The target is a DUF4145 domain-containing protein from Bacteroidota.

Target sequence: MINENFVYARIGMALISAQRVEYIANQLVDILREFDVDIFGITGQEFLTTSKKANLARATLGTVFNLLKLNHKLIIKEELDDYVGKRNILAHNFWKNHLHTKSVEQAQSAVDFCQDFGIHSQKLESFFKGFVFFLALRYVKDRTQIDNELKKWEGDFDYFMERLQEKRLQESAG

Starting minibinder sequence: MTISIKELIERIREAGINDAELFEDLKKYLGYPPDAEVNTEVIERFLKAFYGDHPDYEELIRLLD

The two are predicted to dock like this:
């Protein structure tokens, strides 16, 4: 039997995971918009123009993800849209959808939602960290020039490259 | 260490490897702007992820030197 404190702990963990995703996604956008031109061939002029007009200091996850989706080579739009939808349920509809009857069925559905969301958040966080590491490597002549904090994300870079391969295969299959 | 994707493709062809899909992927993901030098570690990680099972994989990695 799932108790109420366990459910609330899972909700808290899910909310924090969303904040981590938002944080790294904002850092990625900040890095990408520092280029005046599309020197890597991955950002596109629409992104550069749109991102420089955006006020990112108070941007929502949806706003940041809309900017990232302009990078059609490296970003999978459908996955980002799905995540924002789940985050909106967590932030705005969670009590109504998962808690208001106080039933065992809702307690279980609440935990399942938060667990799924946490897994999705971990994958997106790793993907974005890997993307940042990819950009850092493209910028420097060798890896000794990379900031020591960024070097902690080398495993995330491997994950990012694997996801790019999956996108390539999906596009080839139609 | 850096190399342009154009120079890398020339090395691969000189080694007798004529893989049009490989050349297109290198250009698509790493070869912009034309003649841009790319860190060979990025290229190595790309080859490992996209072409790790390629029959000439070890030769492709060697050509980055």
């Amino acid at each position: 039997m799932i108790n109420e404190n366990f459910v609330y702990a899972r909700i808290g963990m899910a909310l924090i995971s969303a904040q981590r995703v938002e944080y790294i996604a904002n850092q990625l956008v900040d890095i990408l918009r520092e280029f005046d031109v599309d020197i890597f061939g991955i950002t596109g002029q629409e992104f550069l123009t749109t991102s420089k007009k955006a006020n990112l200091a108070r941007a929502t996850l949806g706003t940041v993800f809309n900017l990232l989706k302009l990078n059609h080579k490296l970003i999978i739009k459908e996955e980002l849209d799905d995540y924002v939808g789940k985050r909106n349920i967590l932030a705005h509809n969670f009590w109504k959808n998962h808690l208001h009857t106080k039933s065992v069925e809702q307690a279980q559905s609440a935990v399942d939602f938060c667990q799924d969301f946490g897994i999705h958040s971990q994958k997106l966080e790793s993907f974005f960290k890997g993307f940042v590491f990819f950009l850092a490597l493209r910028y420097v002549k060798d890896r000794t020039q990379i900031d020591n904090e960024l070097k902690k994300w080398e495993g995330d870079f491997d994950y990012f490259m694997e996801r790019l391969q999956e996108k390539r295969l999906q596009e080839s299959a139609g | 260490m850096t190399i342009s994707i154009k120079e890398l493709i020339e090395r691969i062809r000189e080694a007798g490897i004529n893989d049009a899909e490989l050349f297109e992927d290198l250009k698509k993901y790493l070869g912009y702007p034309p003649d841009a030098e790319v860190n060979t570690e990025v290229i190595e990680r790309f080859l490992k992820a996209f072409y790790g099972d390629h029959p000439d994989y070890e030769e492709l990695i060697r050509l980055l030197d």

All structures and changes in binding described here are computed predictions, not measurements.

## Variant 1: Ala49His

Ala49His, in binder helix 3, is computed to be favorable. The starting design has no reliable predicted pose, but this variant does. His49 hydrogen-bonds to target Asp158 and packs against it and Met161, while its backbone hydrogen-bonds to Gln165. An imidazole offers both a polar edge and a flat packing face, which may suit this mixed acidic and hydrophobic patch. The variant becomes the baseline.

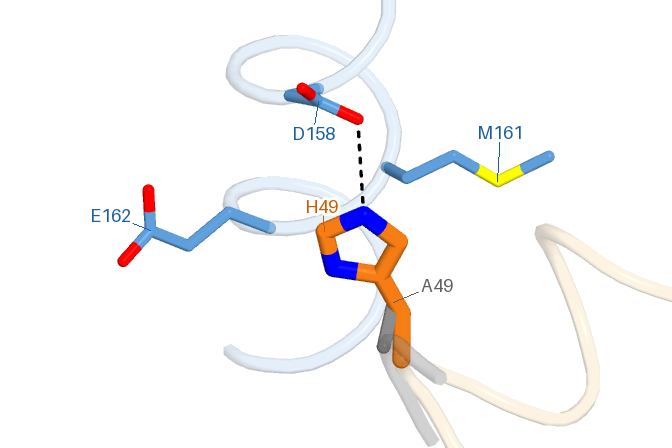
Ala49His near target Asp158, Met161 and Glu162, with the old side chain in gray, the new one in orange and target residues in blue. In every panel, a dashed line is a polar contact in that particular model; the text goes by what most predictions agree on, which may be fewer bonds.

## Variant 2: Leu30Phe, Asn39Phe, His49Ser

Together, Leu30Phe, Asn39Phe and His49Ser are computed to be strongly unfavorable. In the baseline, Leu30 of helix 2 packs against target Phe134, loop residue Asn39 hydrogen-bonds to the backbone of target Val140 and Lys141, and His49 engages Asp158 and Met161. Phenylalanine cannot replace the asparagine's hydrogen bonds, and serine has little packing surface. No dependable pose remains, and the loss cannot be assigned to any one mutation.

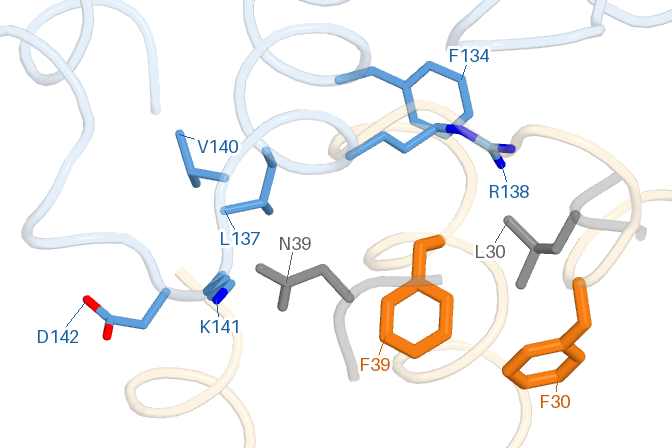
Asn39Phe and Leu30Phe laid onto the baseline pose, near target Phe134, Leu137, Arg138, Val140 and Lys141.

## Variant 3: Arg45Gln

In helix 3, Arg45Gln is computed to be highly unfavorable. Arg45 forms salt bridges with target Glu154 and Asp158 and packs against Phe157. With glutamine, the binder's placement becomes uncertain. A neutral side chain removes the like-charge approach to target Arg143, but pairing with the acidic patch apparently matters much more.

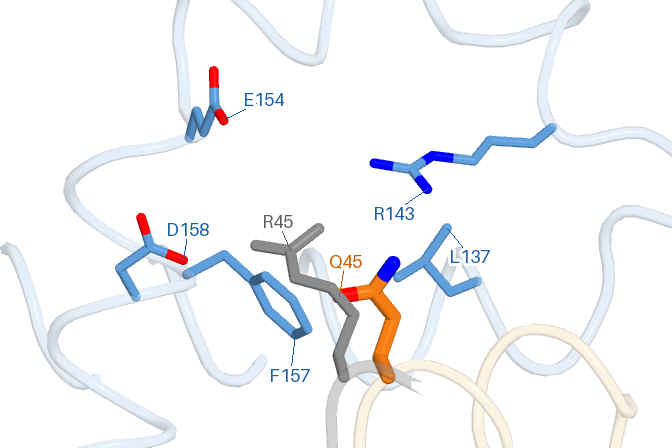
Arg45Gln with target Arg143, Glu154, Phe157 and Asp158.

## Variant 4: Phe50Val

Phe50Val, also in helix 3, is computed to be very unfavorable. The Phe50 ring lies against target Leu164, Gln165 and Arg168, whereas the valine variant cannot be placed with confidence. Valine is still hydrophobic, but it is probably too short to cover this surface, and its branching suits a helix poorly.

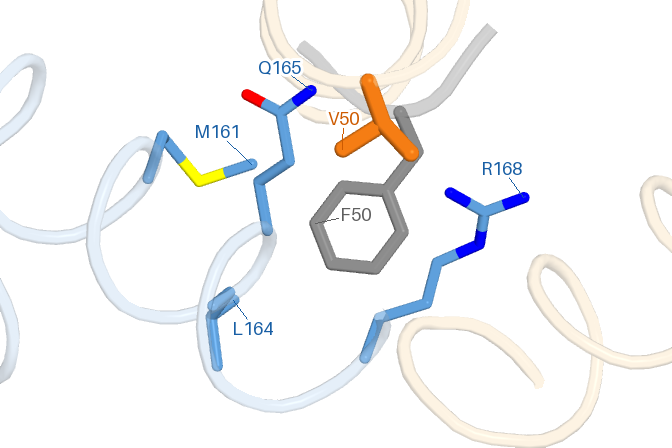
Phe50Val with target Met161, Leu164, Gln165 and Arg168.

## Variant 5: Leu30Lys

The helix 2 mutation Leu30Lys is computed to be strongly unfavorable. Leu30 packs against target Phe134, and its backbone hydrogen-bonds to Arg138. Lysine would bring a positive charge to a hydrophobic contact beside that arginine, a plausible reason why the variant has no reliable pose.

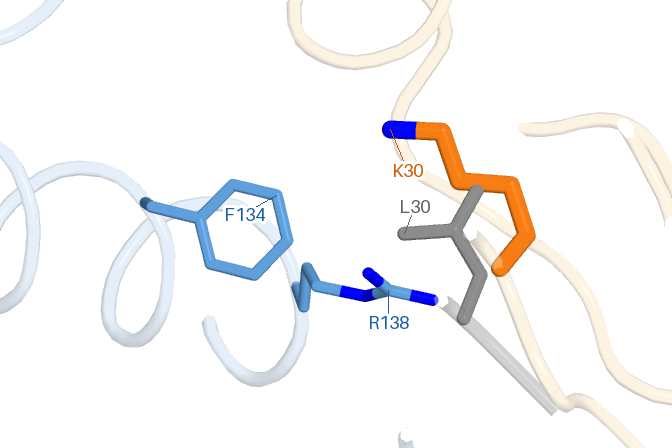
Leu30Lys beside target Phe134 and Arg138.

## Variant 6: His49Glu

His49Glu is computed to be unfavorable by a wide margin. It replaces the ring that hydrogen-bonds to target Asp158 and rests on Met161, and the predicted complex is no longer trustworthy. A carboxylate here would probably be repelled by Asp158 and nearby Glu162. The baseline keeps His49.

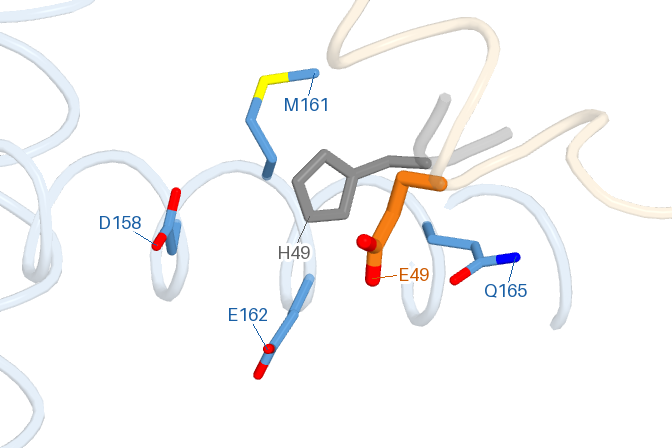
His49Glu with target Asp158, Met161, Glu162 and Gln165.

## Variant 7: Pro33Tyr

Pro33Tyr, in the loop after helix 2, is computed to be unfavorable. Pro33 only grazes target Phe40 and Gly41, yet the tyrosine variant lacks a convincing pose. So light a contact does not explain the result. Proline may help by restricting the loop's shape, or tyrosine may be too bulky here.

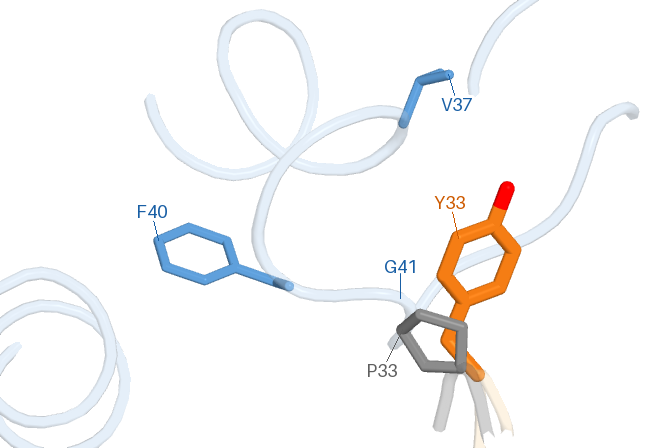
Pro33Tyr near target Val37, Phe40 and Gly41.

## Variant 8: Tyr29Ile, Val38Tyr, His49Leu

The combination of Tyr29Ile, Val38Tyr and His49Leu is computed to be highly unfavorable. In the baseline, Tyr29 of helix 2 packs against target Arg168, loop residue Val38 brushes Arg138, and His49 hydrogen-bonds to Asp158. The variant has no well-defined pose. Losing the tyrosine ring, enlarging the loop residue and removing histidine's polar edge could each contribute, but their effects are not separated.

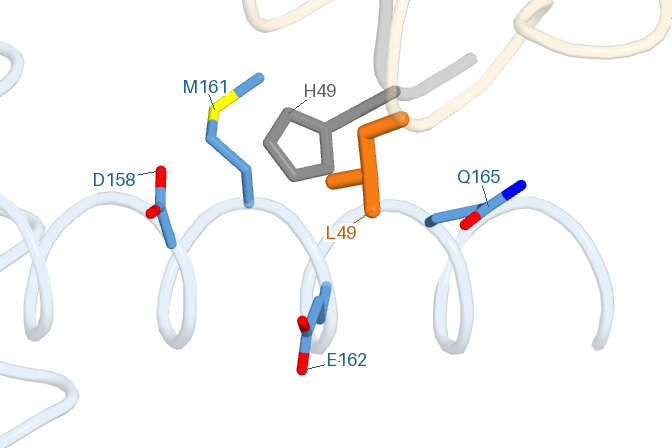
His49Leu with target Asp158, Met161, Glu162 and Gln165.

## Variant 9: Tyr32Phe

The loop mutation Tyr32Phe is computed to be roughly neutral. Tyr32 packs against target Gly41 and Ile42, and its backbone hydrogen-bonds to Arg138. Phe32 keeps only the backbone bond, which suggests that the hydroxyl and this packing add little. The baseline retains tyrosine.

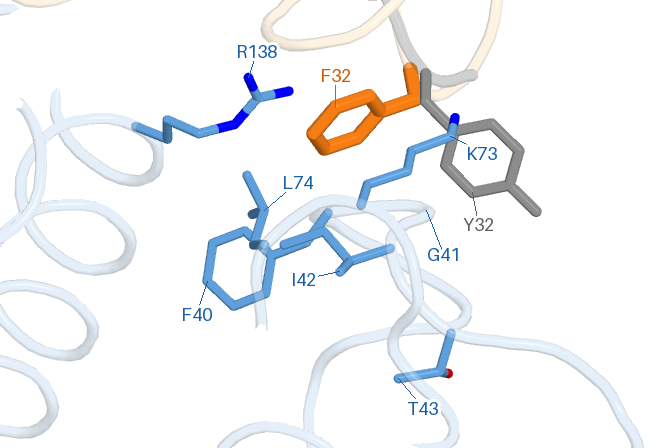
Tyr32Phe with target Gly41, Ile42, Lys73 and Arg138.

## Variant 10: Phe46Met

Phe46Met, in helix 3, is computed to be favorable. Phe46 makes only glancing contact with target Met161, whereas Met46 packs against it. A flexible hydrophobic chain can probably settle into this space more easily than a rigid ring. Met46 joins His49 in the baseline.

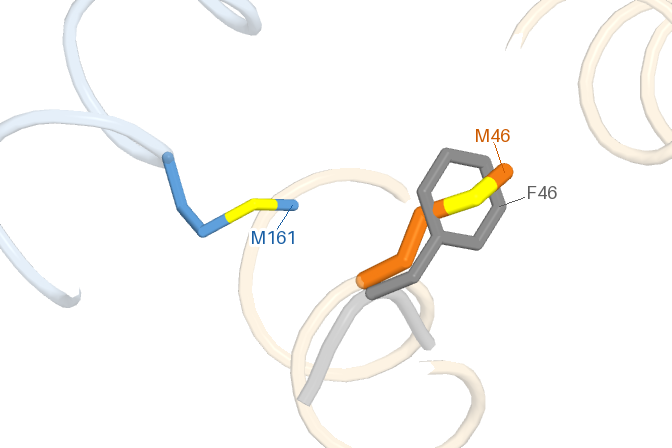
Phe46Met beside target Met161.

## Variant 11: Glu41Tyr

Glu41Tyr, in helix 3, is computed to be unfavorable. Glu41 packs against target Leu137 and forms a salt bridge with Arg143, although it also lies near the like-charged Glu154. Tyr41 packs against Leu137 and Arg143 and hydrogen-bonds to Glu154, but the salt bridge is gone. Elsewhere, binder Asn39 loses its bond to the Lys141 backbone, and binder Arg45 no longer sits close to Arg143. The new contacts and reduced repulsion apparently do not make up for the losses.

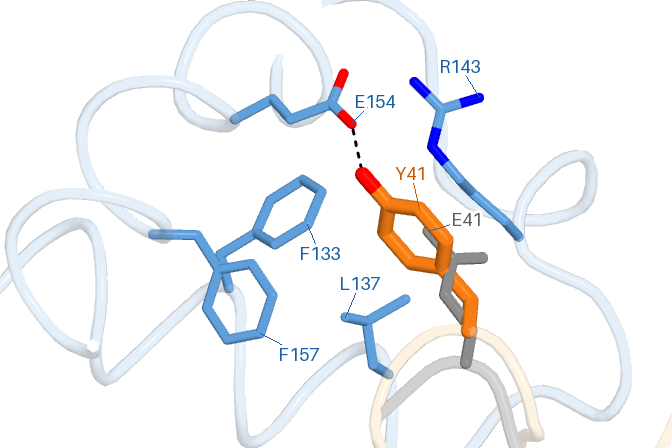
Glu41Tyr with target Leu137, Arg143, Glu154 and Phe157.

## Variant 12: Glu21Asp

Shortening a helix 2 acid with Glu21Asp is computed to make little difference. Glu21 forms a salt bridge with target Arg168, while Asp21 has no persistent target contact. That bridge seems dispensable, as solvent-exposed ones often are. The baseline is unchanged.

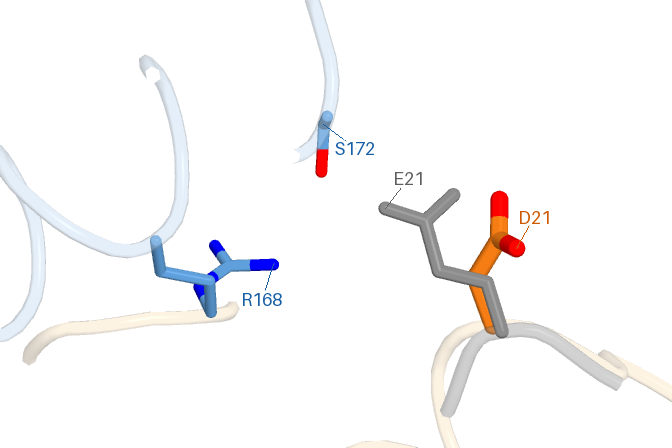
Glu21Asp near target Arg168 and Ser172.

## Variant 13: Lys28Glu, Tyr32Lys, Val42Leu

Made together, Lys28Glu, Tyr32Lys and Val42Leu are computed to be favorable. In helix 2, Glu28 gives up the lysine's salt bridge to target Glu171 but still packs against Lys73, now with a complementary charge. Lys32 loses the tyrosine's packing and hydrogen bond with Lys73, keeping the Gly41 contact and the backbone bond to Arg138. In helix 3, Leu42 retains valine's packing against target Phe134, Leu137 and Arg138 and also reaches Phe157.

Elsewhere, binder Tyr29 gains packing against Lys73, and His49 loses its backbone bond to Gln165. Fuller hydrophobic packing and better charge matching are both plausible explanations, though this variant alone cannot apportion the gain. All three mutations enter the baseline.

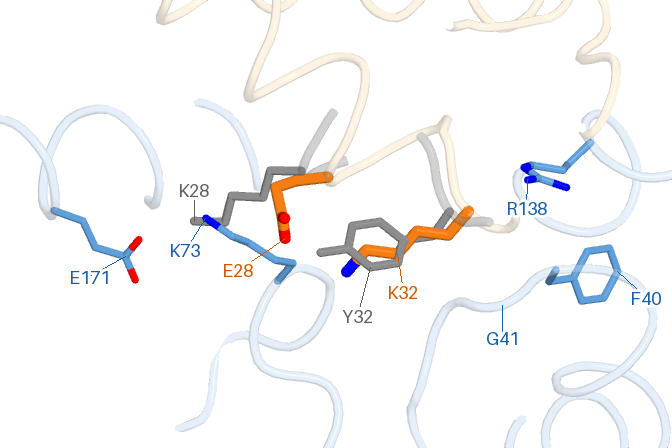
Tyr32Lys and Lys28Glu with target Gly41, Lys73, Arg138 and Glu171.

## Variant 14: Lys27Ile

Lys27Ile, in helix 2, is computed to be favorable. Neither side chain makes lasting contact with the target, although binder Lys32 now packs against target Ile39. Direct contacts do not account for the gain, which may come from a change in how the helix and following loop sit. Ile27 is carried forward.

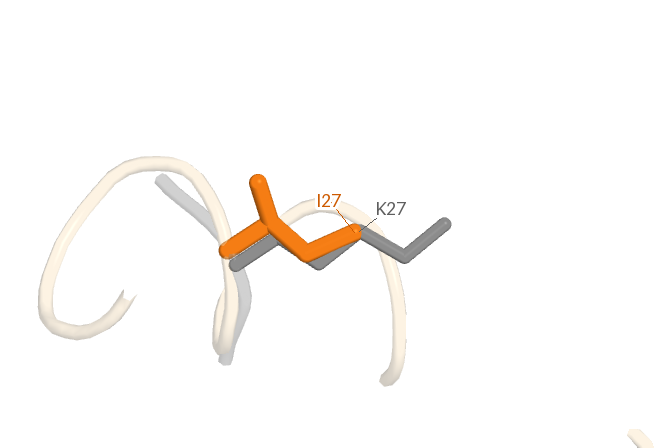
Lys27Ile, with no target residue close enough to be drawn.

## Variant 15: Leu42Val

Restoring the original residue with Leu42Val is computed to be unfavorable. Valine still packs against target Phe134, Leu137 and Arg138 but falls short of Phe157. This isolates one mutation from variant 13 and suggests that leucine's extra reach is useful. Leu42 stays.

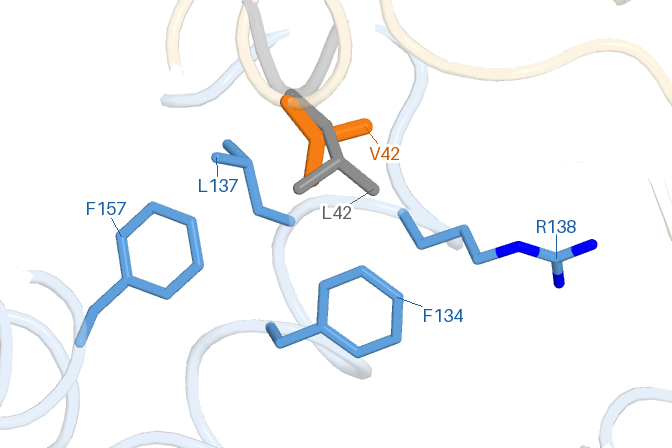
Leu42Val with target Phe134, Leu137, Arg138 and Phe157.

## Variant 16: Asn39Tyr

The loop mutation Asn39Tyr is computed to be strongly unfavorable. Asn39 hydrogen-bonds to the backbone of target Val140 and Lys141, whereas Tyr39 finds no stable partner and the binder shifts. Binder Met1 and Thr2 lose contact with Lys141, and Glu28 leaves Lys73.

In the shifted pose, binder Leu22 packs against target Leu164, Leu26 meets Phe134, and Asp25 forms a salt bridge with Lys73, but these do not compensate. The small amide seems to hold the binder against the target loop in a way that a large ring cannot.

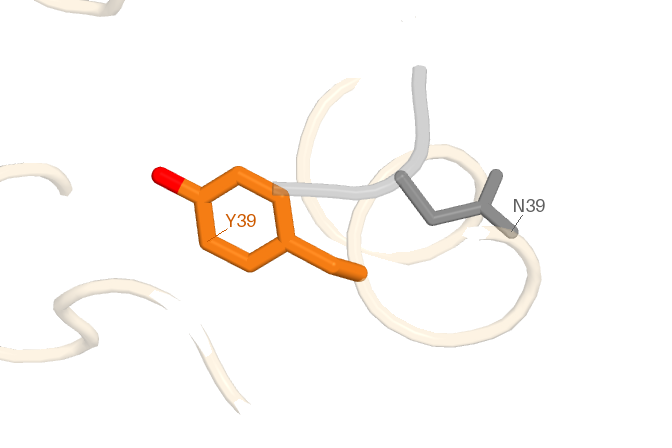
Asn39Tyr, with the earlier binder laid onto the new pose and no target residue close enough to be drawn.

## Variant 17: Tyr29Met

At the helix 2 position, Tyr29Met is computed to be unfavorable. Tyr29 packs against target Lys73, Leu74 and Arg168. Methionine keeps Lys73 and Leu74 but loses Arg168. A broad aromatic ring probably spans these parts of the target better, and it is a natural partner for an arginine.

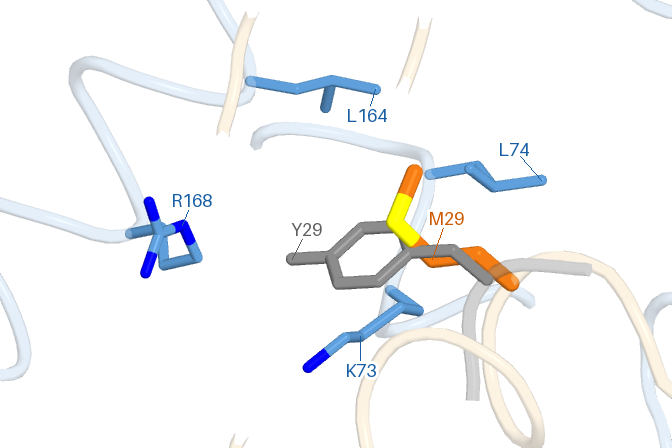
Tyr29Met with target Lys73, Leu74, Leu164 and Arg168.

## Variant 18: Met1Phe, Tyr29Glu, Asn39Met

As a set, Met1Phe, Tyr29Glu and Asn39Met are computed to be very unfavorable, and no reliable pose is found. The N-terminal Met1 pairs backbone to backbone with target Lys141, which need not depend on its side chain. The other mutations remove the ring lying against target Lys73, Leu74 and Arg168 and the amide bonded to the Val140 and Lys141 backbone. Variants 16 and 17 make these losses the likelier causes, though neither is isolated here.

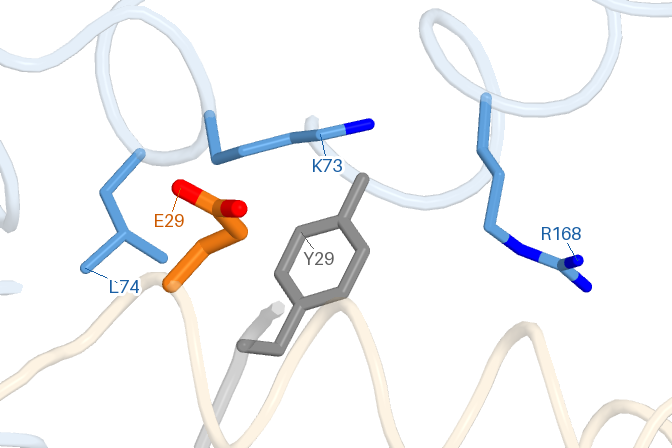
Tyr29Glu laid onto the baseline pose, with target Lys73, Leu74 and Arg168.

## Variant 19: Phe50Tyr

Phe50Tyr is computed to be highly unfavorable. Phe50 packs against target Met161, Leu164, Gln165 and Arg168, and its backbone hydrogen-bonds to Arg168. Adding just a hydroxyl leaves the pose uncertain, perhaps because the site has no room or polar partner for it. Alongside the valine result, this suggests a close fit to phenylalanine.

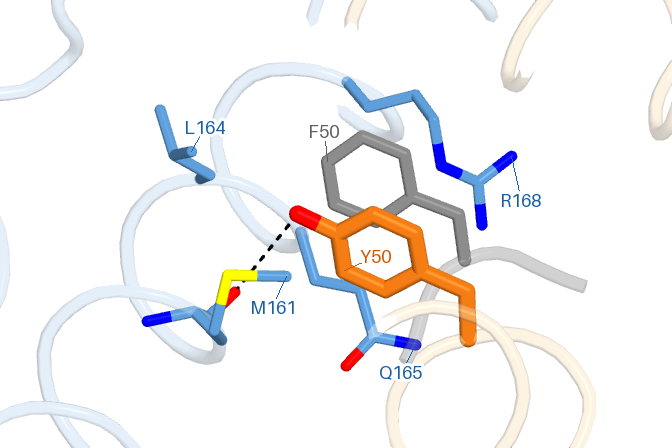
Phe50Tyr with target Met161, Leu164, Gln165 and Arg168.

## The resulting design

The best design is variant 14, which carries Lys27Ile, Lys28Glu, Tyr32Lys, Val42Leu, Phe46Met and Ala49His. It is computed to be far more favorable than the start, and its interface is predicted with confidence.

Final sequence: MTISIKELIERIREAGINDAELFEDLIEYLGKPPDAEVNTELIERMLKHFYGDHPDYEELIRLLD

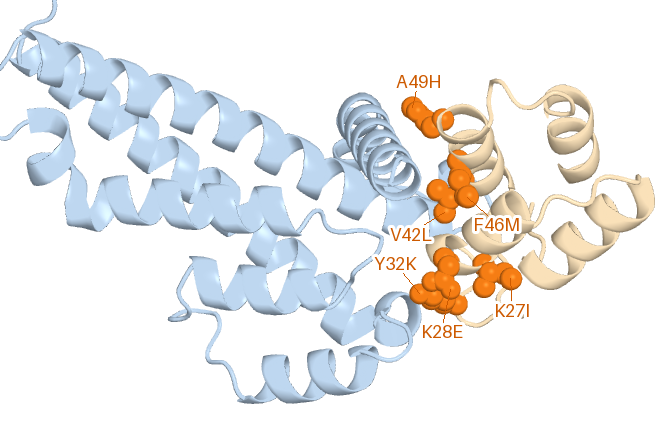
The whole final complex, with the target in pale blue, the binder in pale orange and side chains that differ from the start as orange spheres.

## What the target wants

The predictions favor closely fitted hydrophobic side chains on binder helices 2 and 3. Leu30 meets target Phe134, and Leu42 reaches across Phe134 and Leu137 to Phe157. Flexible Met46 rests on Met161, Phe50 covers the surface from Met161 to Arg168, and Tyr29 spans Lys73, Leu74 and Arg168.

Around these, the predictions favor polar groups matched to the target. Positive Arg45 pairs with target Glu154 and Asp158, and negative Glu41 with Arg143. The small amide of Asn39 bonds to the backbone of target Val140 and Lys141. Histidine is the best residue tried at binder position 49, and in the final design it packs against Asp158 and Met161 without its earlier hydrogen bonds. Pro33 and Ile27 are also preferred, for reasons the contacts leave unclear, while positions 21 and 32 tolerate conservative changes.

The changes computed to be unfavorable, and so best avoided, include a positive charge at binder position 30, a negative charge at 49, and removal of the charge at 41 or 45. The same goes for tyrosine at 33 or 39, loss of the ring at 29, valine at 42, and either valine or tyrosine in place of Phe50.